The starting design is a nanobody directed against 50S ribosomal protein L29 from Acidobacteriota. All structures and outcomes here are computed rather than measured, with each effect judged by comparing predicted interfaces.

Target sequence: MSREGKAMCPFLGGSAVAMASQIAEGYTLLSAVQLKRLSDSEMDQLQFELEKLLRDLRGQVLPADDVAGNQLKNRKISRVTNALQQLQVARQQRARGRL

Starting design: QVQLQESGGGLVQPGGSLRLSCAASGFTFSSYYMYWVRQAPEKGLEWVSTINLYGDVTYYKDSVKGRFTVSRDNAKNTLYLQMNSLKPEDAAQYYCAKPRNPNSYYLGNNLDGLYRGQGTQVTVSS

Predicted complex (target, then binder):
């Protein structure tokens, strides 16, 4: 059985969009191991999808009395913002390690 | 009672186009992210596209980016998928899908947990 994909996709879930979604839903935490697998270009792709998702989440307007819905939205926003911070730190560390 | 009815599938040549529609009823359509998923023979269910509540943010599987366009008309409770430049690998049963939770963003949840319609067949052959 050969690997038909030619190159293994570095993103959990098979794409940057899927990985961003898994982070927002709380199914995965962005880890140093995962970040080491991503090239600078792949980190750019993940950052783009996380920022897109954050804008989408922040733009949602839910009824004020939908407490559960608003809490879930806020948890997703928190997970995405935390992941963006982790990504930023990893990019700074990689730049330093290249030197 | 939640109903999703897909239509617009058919047989096209490679490079051709199809527009799929999904009529939704039995829930507040405008409160849900909506999804297109597909299943080819001998393959598992595969995510294709997601659209937010308002239709202004869309997400695509990499292999369909630039060729497929998801849209929605909340006044008509209808989801659409415009498929251009179709390839043999796009041949599949296409399903409109609704997440169980309102405002669920993406398929981080179990795909088998999504509520799907009956599907519409897309066949691509020369």
């Amino acid at each position: 059985m050969s690997r038909e994909g030619k190159a293994m996709c570095p993103f959990l879930g098979g794409s940057a969009v899927a990985m961003a979604s898994q982070i927002a839903e709380g199914y995965t935490l962005l880890s140093a191991v995962q970040l080491k697998r991503l090239s600078d270009s792949e980190m750019d792709q993940l950052q783009f999808e996380l920022e897109k998702l954050l804008r989408d989440l922040r733009g949602q307007v839910l009824p004020a009395d939908d407490v559960a819905g608003n809490q879930l939205k806020n948890r997703k926003i928190s997970r995405v913002t935390n992941a963006l911070q982790q990504l930023q730190v990893a990019r700074q560390q990689r730049a330093r390690g290249r030197l | 009672q939640v109903q999703l009815q897909e239509s617009g599938g058919g047989l096209v040549q490679p490079g051709g186009s199809l527009r799929l529609s999904c009529a939704a009823s039995g829930f507040t359509f405008s409160s849900y992210y909506m999804y297109w998923v597909r299943q080819a023979p001998e393959k598992g269910l595969e995510w294709v596209s997601t659209i937010n509540l308002y239709g202004d943010v869309t997400y695509y599987k990499d292999s369909v980016k630039g060729r497929f366009t998801v849209s929605r008309d909340n006044a008509k409770n209808t989801l659409y998928l415009q498929m251009n430049s179709l390839k043999p690998e796009d041949a599949a049963q296409y399903y409109c899908a609704k997440p169980r939770n309102p405002n669920s963003y993406y398929l981080g949840n179990n795909l088998d947990g999504l509520y799907r319609g009956q599907g519409t067949q897309v066949t691509v052959s020369s």

Numbering is sequential along each chain and follows no antibody scheme. The binder sits on a mostly helical surface, where its Y33 (CDR1), N52 and Y59 (CDR2) hydrogen-bond to target D56. From the framework, W47 rests against target V17 and K65 forms a salt bridge with target E49. In CDR3, Y105 meets target L53, and Y106 meets target V17 and S21. Each design is made from, and compared with, the best so far, called the baseline.

## Design 1

The mutation is Y to R at position 54 in CDR2, where tyrosine hydrogen-bonds to the backbone of V61 in a target loop. The modelled interaction gets weaker. Arginine has no reliable placement, and its flexible, charged chain may be a poor substitute for a rigid ring.

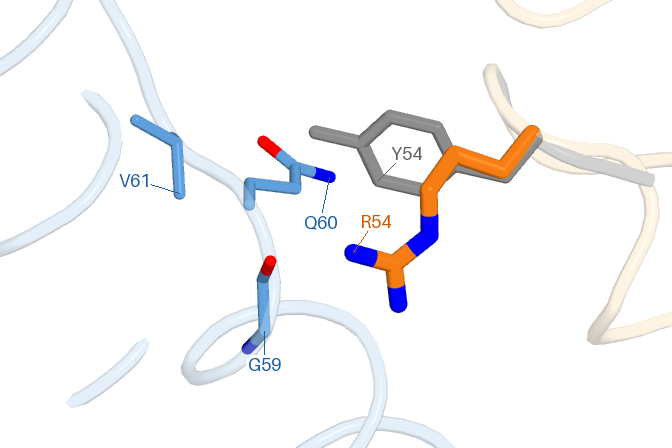
Y to R at position 54 on the baseline pose, with the old side chain gray, the new one orange and target G59, Q60 and V61 blue. Each close-up shows one of several predicted models, with close polar atoms joined by dashes; some don't hold up in repeat predictions, and the text doesn't count them.

## Design 2

Y to K at position 54 replaces the same partner of target V61. The result is a predicted loss, with an uncertain binding geometry. Lysine can donate hydrogen bonds, so that ability alone seems insufficient here.

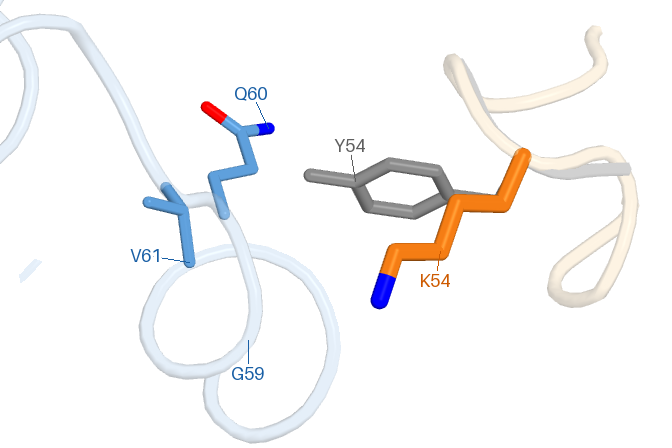
Y to K at position 54 on the baseline pose, with target G59, Q60 and V61.

## Design 3

N to Q at position 52 lengthens the amide side chain that bonds to target D56. This is expected to reduce affinity. The complex is poorly defined, but an extra methylene could carry the amide past its partner.

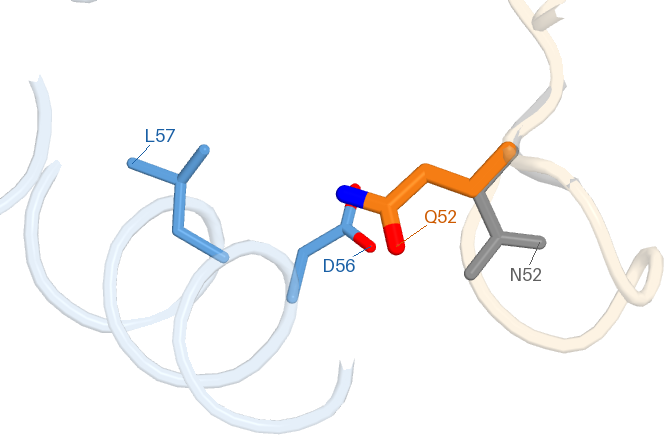
N to Q at position 52 on the baseline pose, with target D56 and L57.

## Design 4

This design combines Y to V at position 59 with G to N at position 108 in CDR3. Y59 lies against target K52 and bonds to D56, while G108 grazes target S21. A loss is predicted, without a dependable pose. Valine lacks tyrosine's hydroxyl and reach, though either mutation could be responsible.

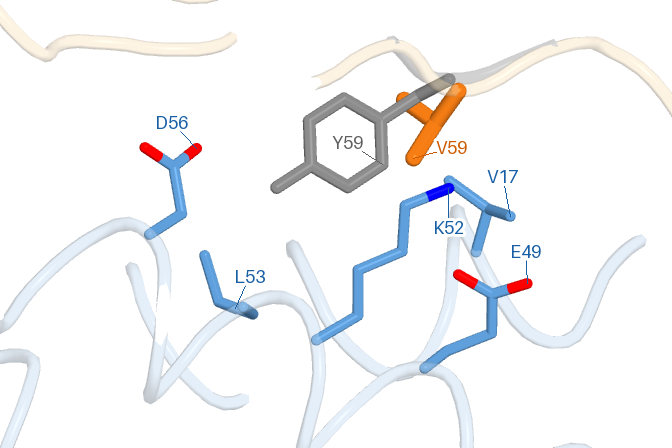
Y to V at position 59 on the baseline pose, with target K52, L53 and D56.

## Design 5

Y to L at position 59 changes only the tyrosine contacting target K52 and D56. The modelled interaction weakens, and the new contacts are uncertain. As with valine, an aliphatic chain probably cannot replace a ring that offers both packing and a hydrogen bond.

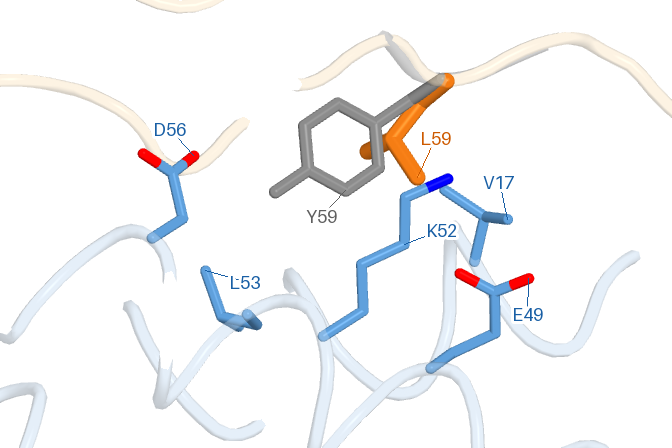
Y to L at position 59 on the baseline pose, with target K52, L53 and D56.

## Design 6

CDR3 receives Y to L at position 105 and L to Y at position 107. Y105 rests on target L53, and L107 brushes target S21. The pair gives a predicted gain and replaces the starting design as the baseline.

L105 keeps the contact with target L53, lies against E25 and bonds to it through its own backbone, while Y107 has no consistent partner. Binder L53 and Y54 also gain contact with target Q60. The smaller residue at 105 may let the loops settle differently, but the two mutations are not separated here.

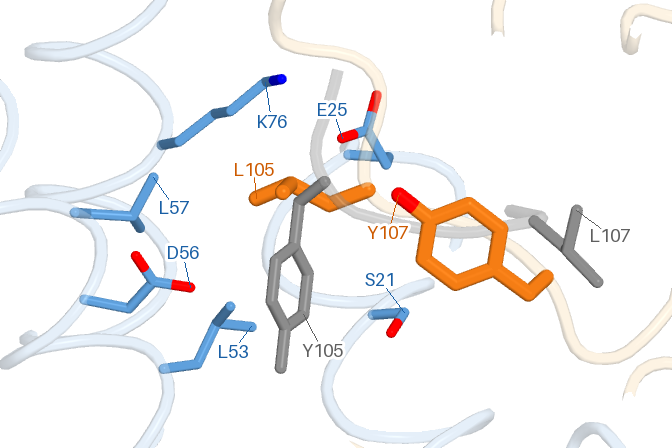
Y to L at position 105 and L to Y at position 107, with target S21, E25 and L53.

## Design 7

N to R at position 103 alters a CDR3 residue whose backbone hydrogen-bonds to target K76. A large predicted loss follows. No clear pose emerges, although a long, positive side chain may be unwelcome beside lysine.

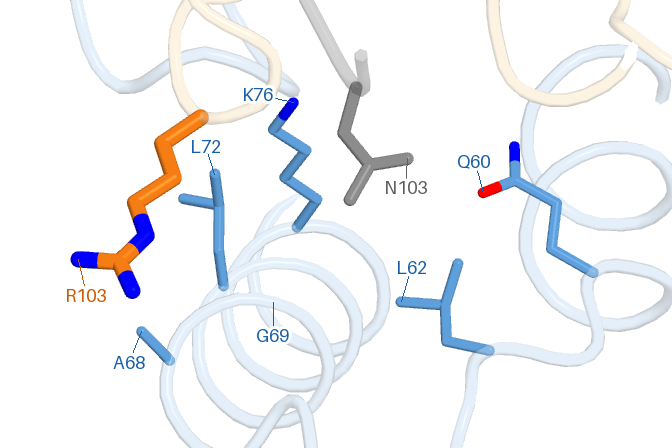
N to R at position 103 on the baseline pose, with target G69, L72 and K76.

## Design 8

N to G at position 103 removes the side chain from this backbone partner of target K76. Affinity is expected to fall sharply, and the binder's placement becomes doubtful. Since glycine adds neither bulk nor charge, asparagine may be needed to shape the loop for that bond.

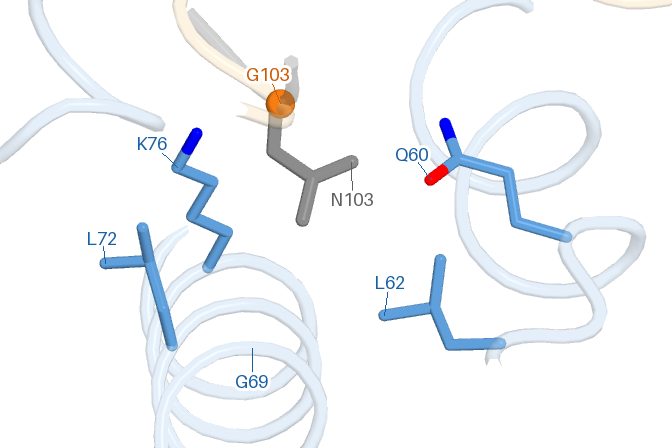
N to G at position 103 on the baseline pose, with target G69, L72 and K76.

## Design 9

T to V at position 58 exchanges a hydroxyl for a methyl in a CDR2 residue whose backbone bonds to target K52. The modelled interaction gets stronger, and this becomes the baseline. V58 keeps the bond, while binder L53 loses contact with target Q60. These contacts do not explain the gain, which might reflect local backbone preferences.

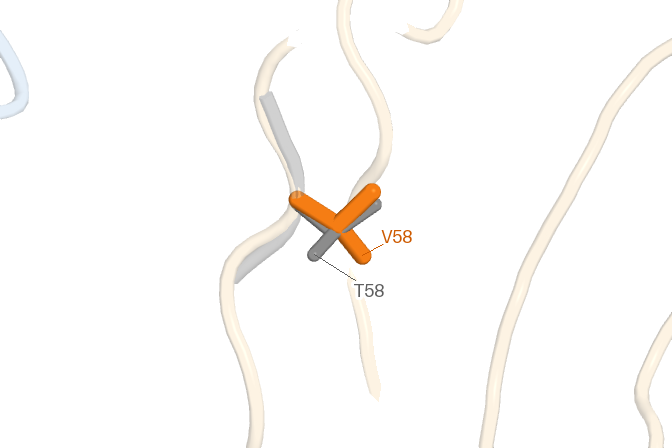
T to V at position 58, with no target residue near enough to be drawn.

## Design 10

N to L at position 52 accompanies N to E at position 103. N52 touches and bonds to target D56, and the N103 backbone bonds to target K76. The predicted loss is large, leaving no trustworthy pose. Leucine's side chain cannot hydrogen-bond and glutamate may disturb CDR3, but their shares are unknown.

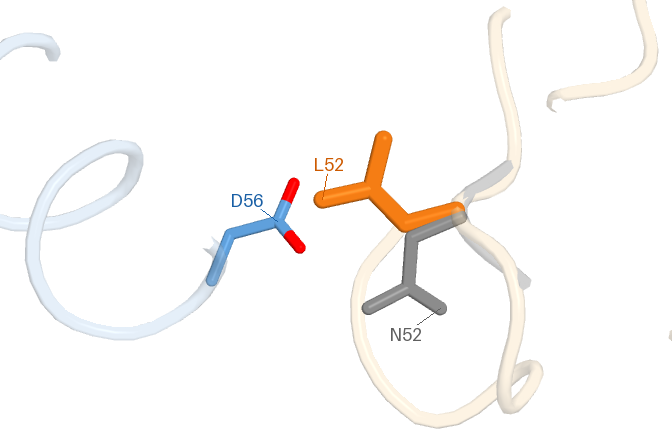
N to L at position 52 on the baseline pose, with target D56.

## Design 11

Y to R at position 33 replaces a ring that lies against target D56 and bonds to both D56 and Q60. Predicted affinity is essentially unchanged, and the baseline keeps tyrosine. R33 forms a salt bridge with D56 and still bonds to Q60, while binder Y59 loses contact with target L53. The charge pairing may roughly offset the lost packing.

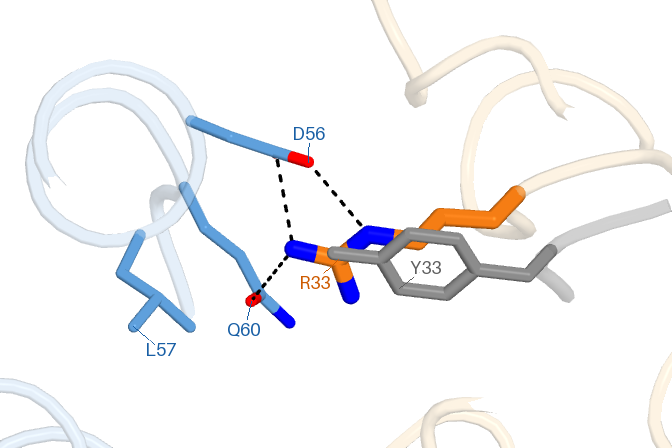
Y to R at position 33, with target D56, L57 and Q60.

## Design 12

V to H at position 57 changes a CDR2 residue nestled against target K52 and D56. The modelled interaction gets much weaker. Histidine cannot be placed with confidence, and may be too large or polar for this spot on the helix.

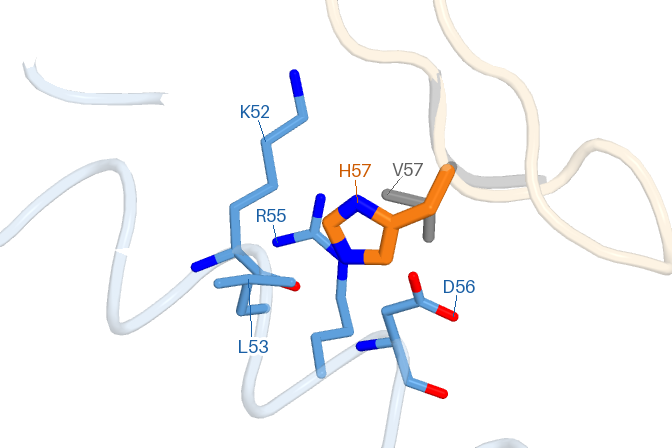
V to H at position 57 on the baseline pose, with target K52, R55 and D56.

## Design 13

Y to L at position 54 replaces a tyrosine that now rests on target Q60 as well as bonding to the V61 backbone. This is expected to reduce affinity greatly. The pose is unresolved, but the three substitutions here suggest that ring and hydroxyl work together.

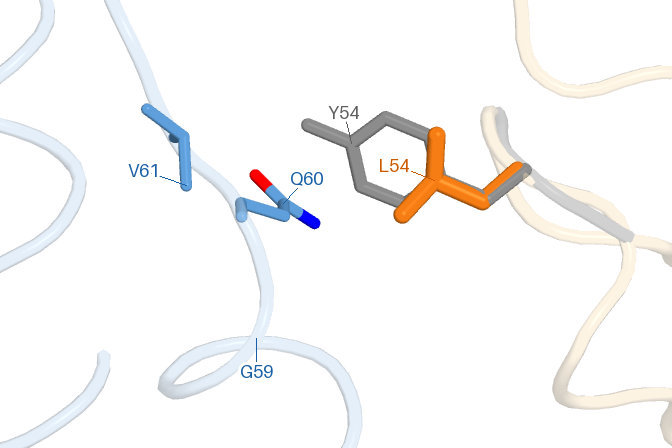
Y to L at position 54 on the baseline pose, with target G59, Q60 and V61.

## Design 14

Y to L at position 107 restores the starting residue. In the current baseline, Y107 lies against target V17 and S21. The mutation is expected to enhance affinity and is carried forward. L107 contacts the same residues, while binder L105 loses both its packing and its bond with target E25. Leucine may fit this patch more easily, although the contacts alone do not account for the gain.

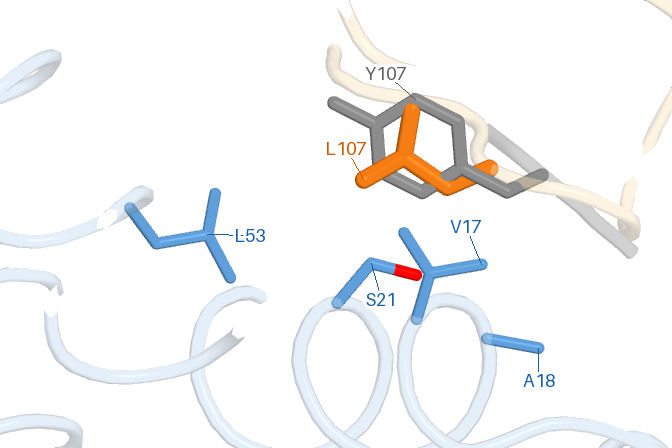
Y to L at position 107, with target V17, A18 and S21.

## Design 15

N to D at position 103 puts a similarly sized acid where the binder backbone bonds to target K76. The outcome is a large predicted loss, with no settled geometry. Even a charge complementary to lysine does not help, consistent with a role for the neutral amide in shaping the loop.

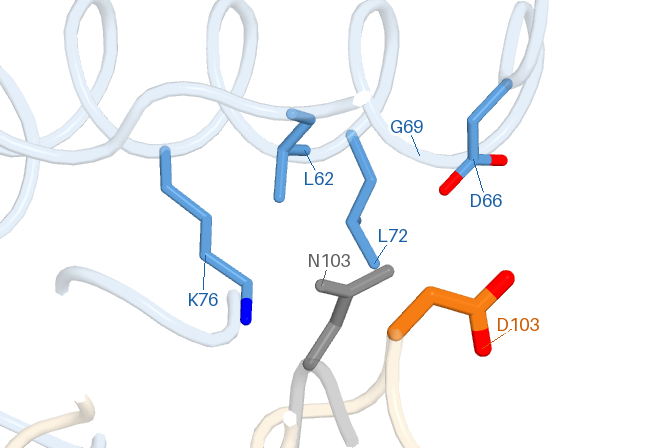
N to D at position 103 on the baseline pose, with target D66, L72 and K76.

## Design 16

N to Y at position 52 substitutes a ring for the amide that touches and bonds to target D56. The modelled interaction weakens markedly. New contacts cannot be assigned, but tyrosine plausibly crowds the residues around D56.

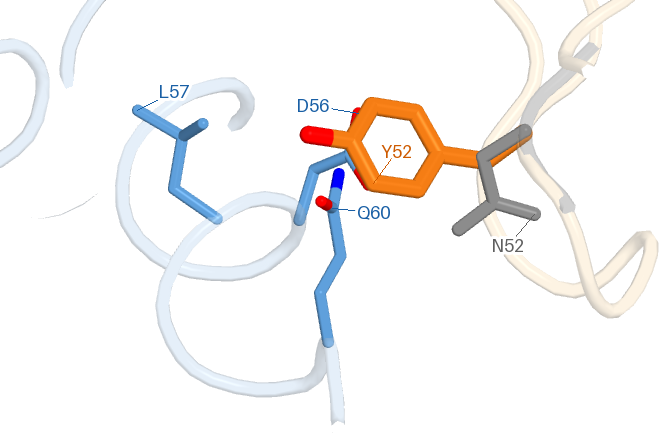
N to Y at position 52 on the baseline pose, with target D56, L57 and Q60.

## Design 17

G to F at position 108 is paired with N to T at position 109. G108 has no persistent contact, and N109 only skims target A18, S21 and Q22. Affinity is expected to drop. F108 settles against A18 and S21, T109 has no regular partner, and binder N103 loses its backbone bond to target K76. Either mutation may reshape CDR3 at a cost that outweighs the added packing.

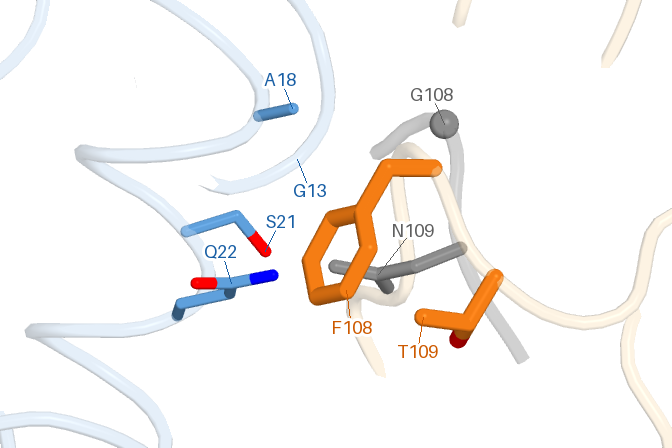
G to F at position 108 and N to T at position 109, with target A18, S21 and Q22.

## Design 18

L to T at position 107 comes with N to S at position 109. L107 covers target V17 and S21, while N109 lightly touches target A18, S21 and Q22. A large loss is predicted, and the pose is unreliable. Reduced hydrophobic contact with V17 is a plausible cause, though serine may contribute.

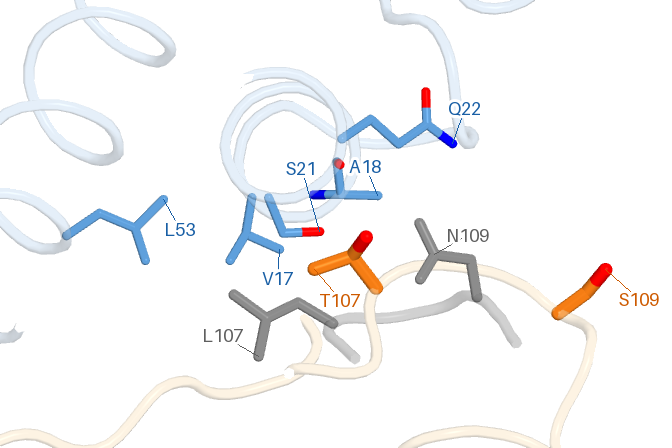
L to T at position 107 and N to S at position 109 on the baseline pose, with target V17, A18, S21 and Q22.

## Design 19

N to T at position 52 replaces the amide bonded to target D56 with a short, branched alcohol. The modelled interaction gets far weaker, with no well-defined complex. Together with the other substitutions here, this suggests that asparagine's exact reach and shape matter beyond its polarity.

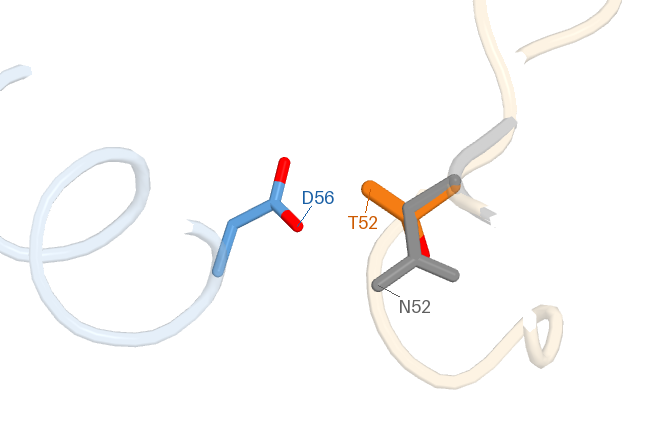
N to T at position 52 on the baseline pose, with target D56.

## The resulting interface

Design 14 is the best overall, with a large predicted gain over the start. Its net mutations are T to V at position 58 and Y to L at position 105, and its modelled interface is moderately confident.

Final design: QVQLQESGGGLVQPGGSLRLSCAASGFTFSSYYMYWVRQAPEKGLEWVSTINLYGDVVYYKDSVKGRFTVSRDNAKNTLYLQMNSLKPEDAAQYYCAKPRNPNSLYLGNNLDGLYRGQGTQVTVSS

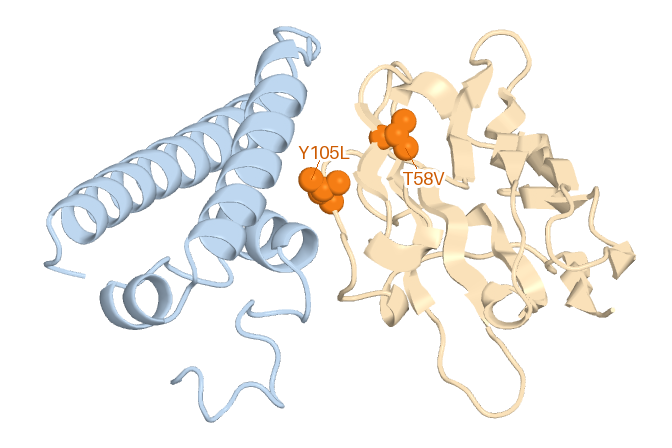
The final complex, with the target pale blue, the binder pale orange and side chains that differ from the start as orange spheres.

The predictions favor a binder that surrounds target D56 with hydrogen-bond donors: asparagine at 52, tyrosine at 59, and tyrosine or arginine at 33. Nearby, they favor tyrosine at 54 for target Q60 and V61, a compact valine at 57, and valine at 58, whose backbone bonds to target K52. Binder W47 and K65 contact target V17 and E49, respectively, but are never varied.

In CDR3, the preference is for asparagine at 103 beside target K76 and leucine at 107 against target V17 and S21. Leucine at 105 accompanies the gains but is never tested alone. The predictions argue against trading the tyrosines at 54 and 59 for non-aromatic chains, replacing either key asparagine even conservatively, putting a larger polar ring at 57, or adding CDR3 packing at the expense of the bond to K76.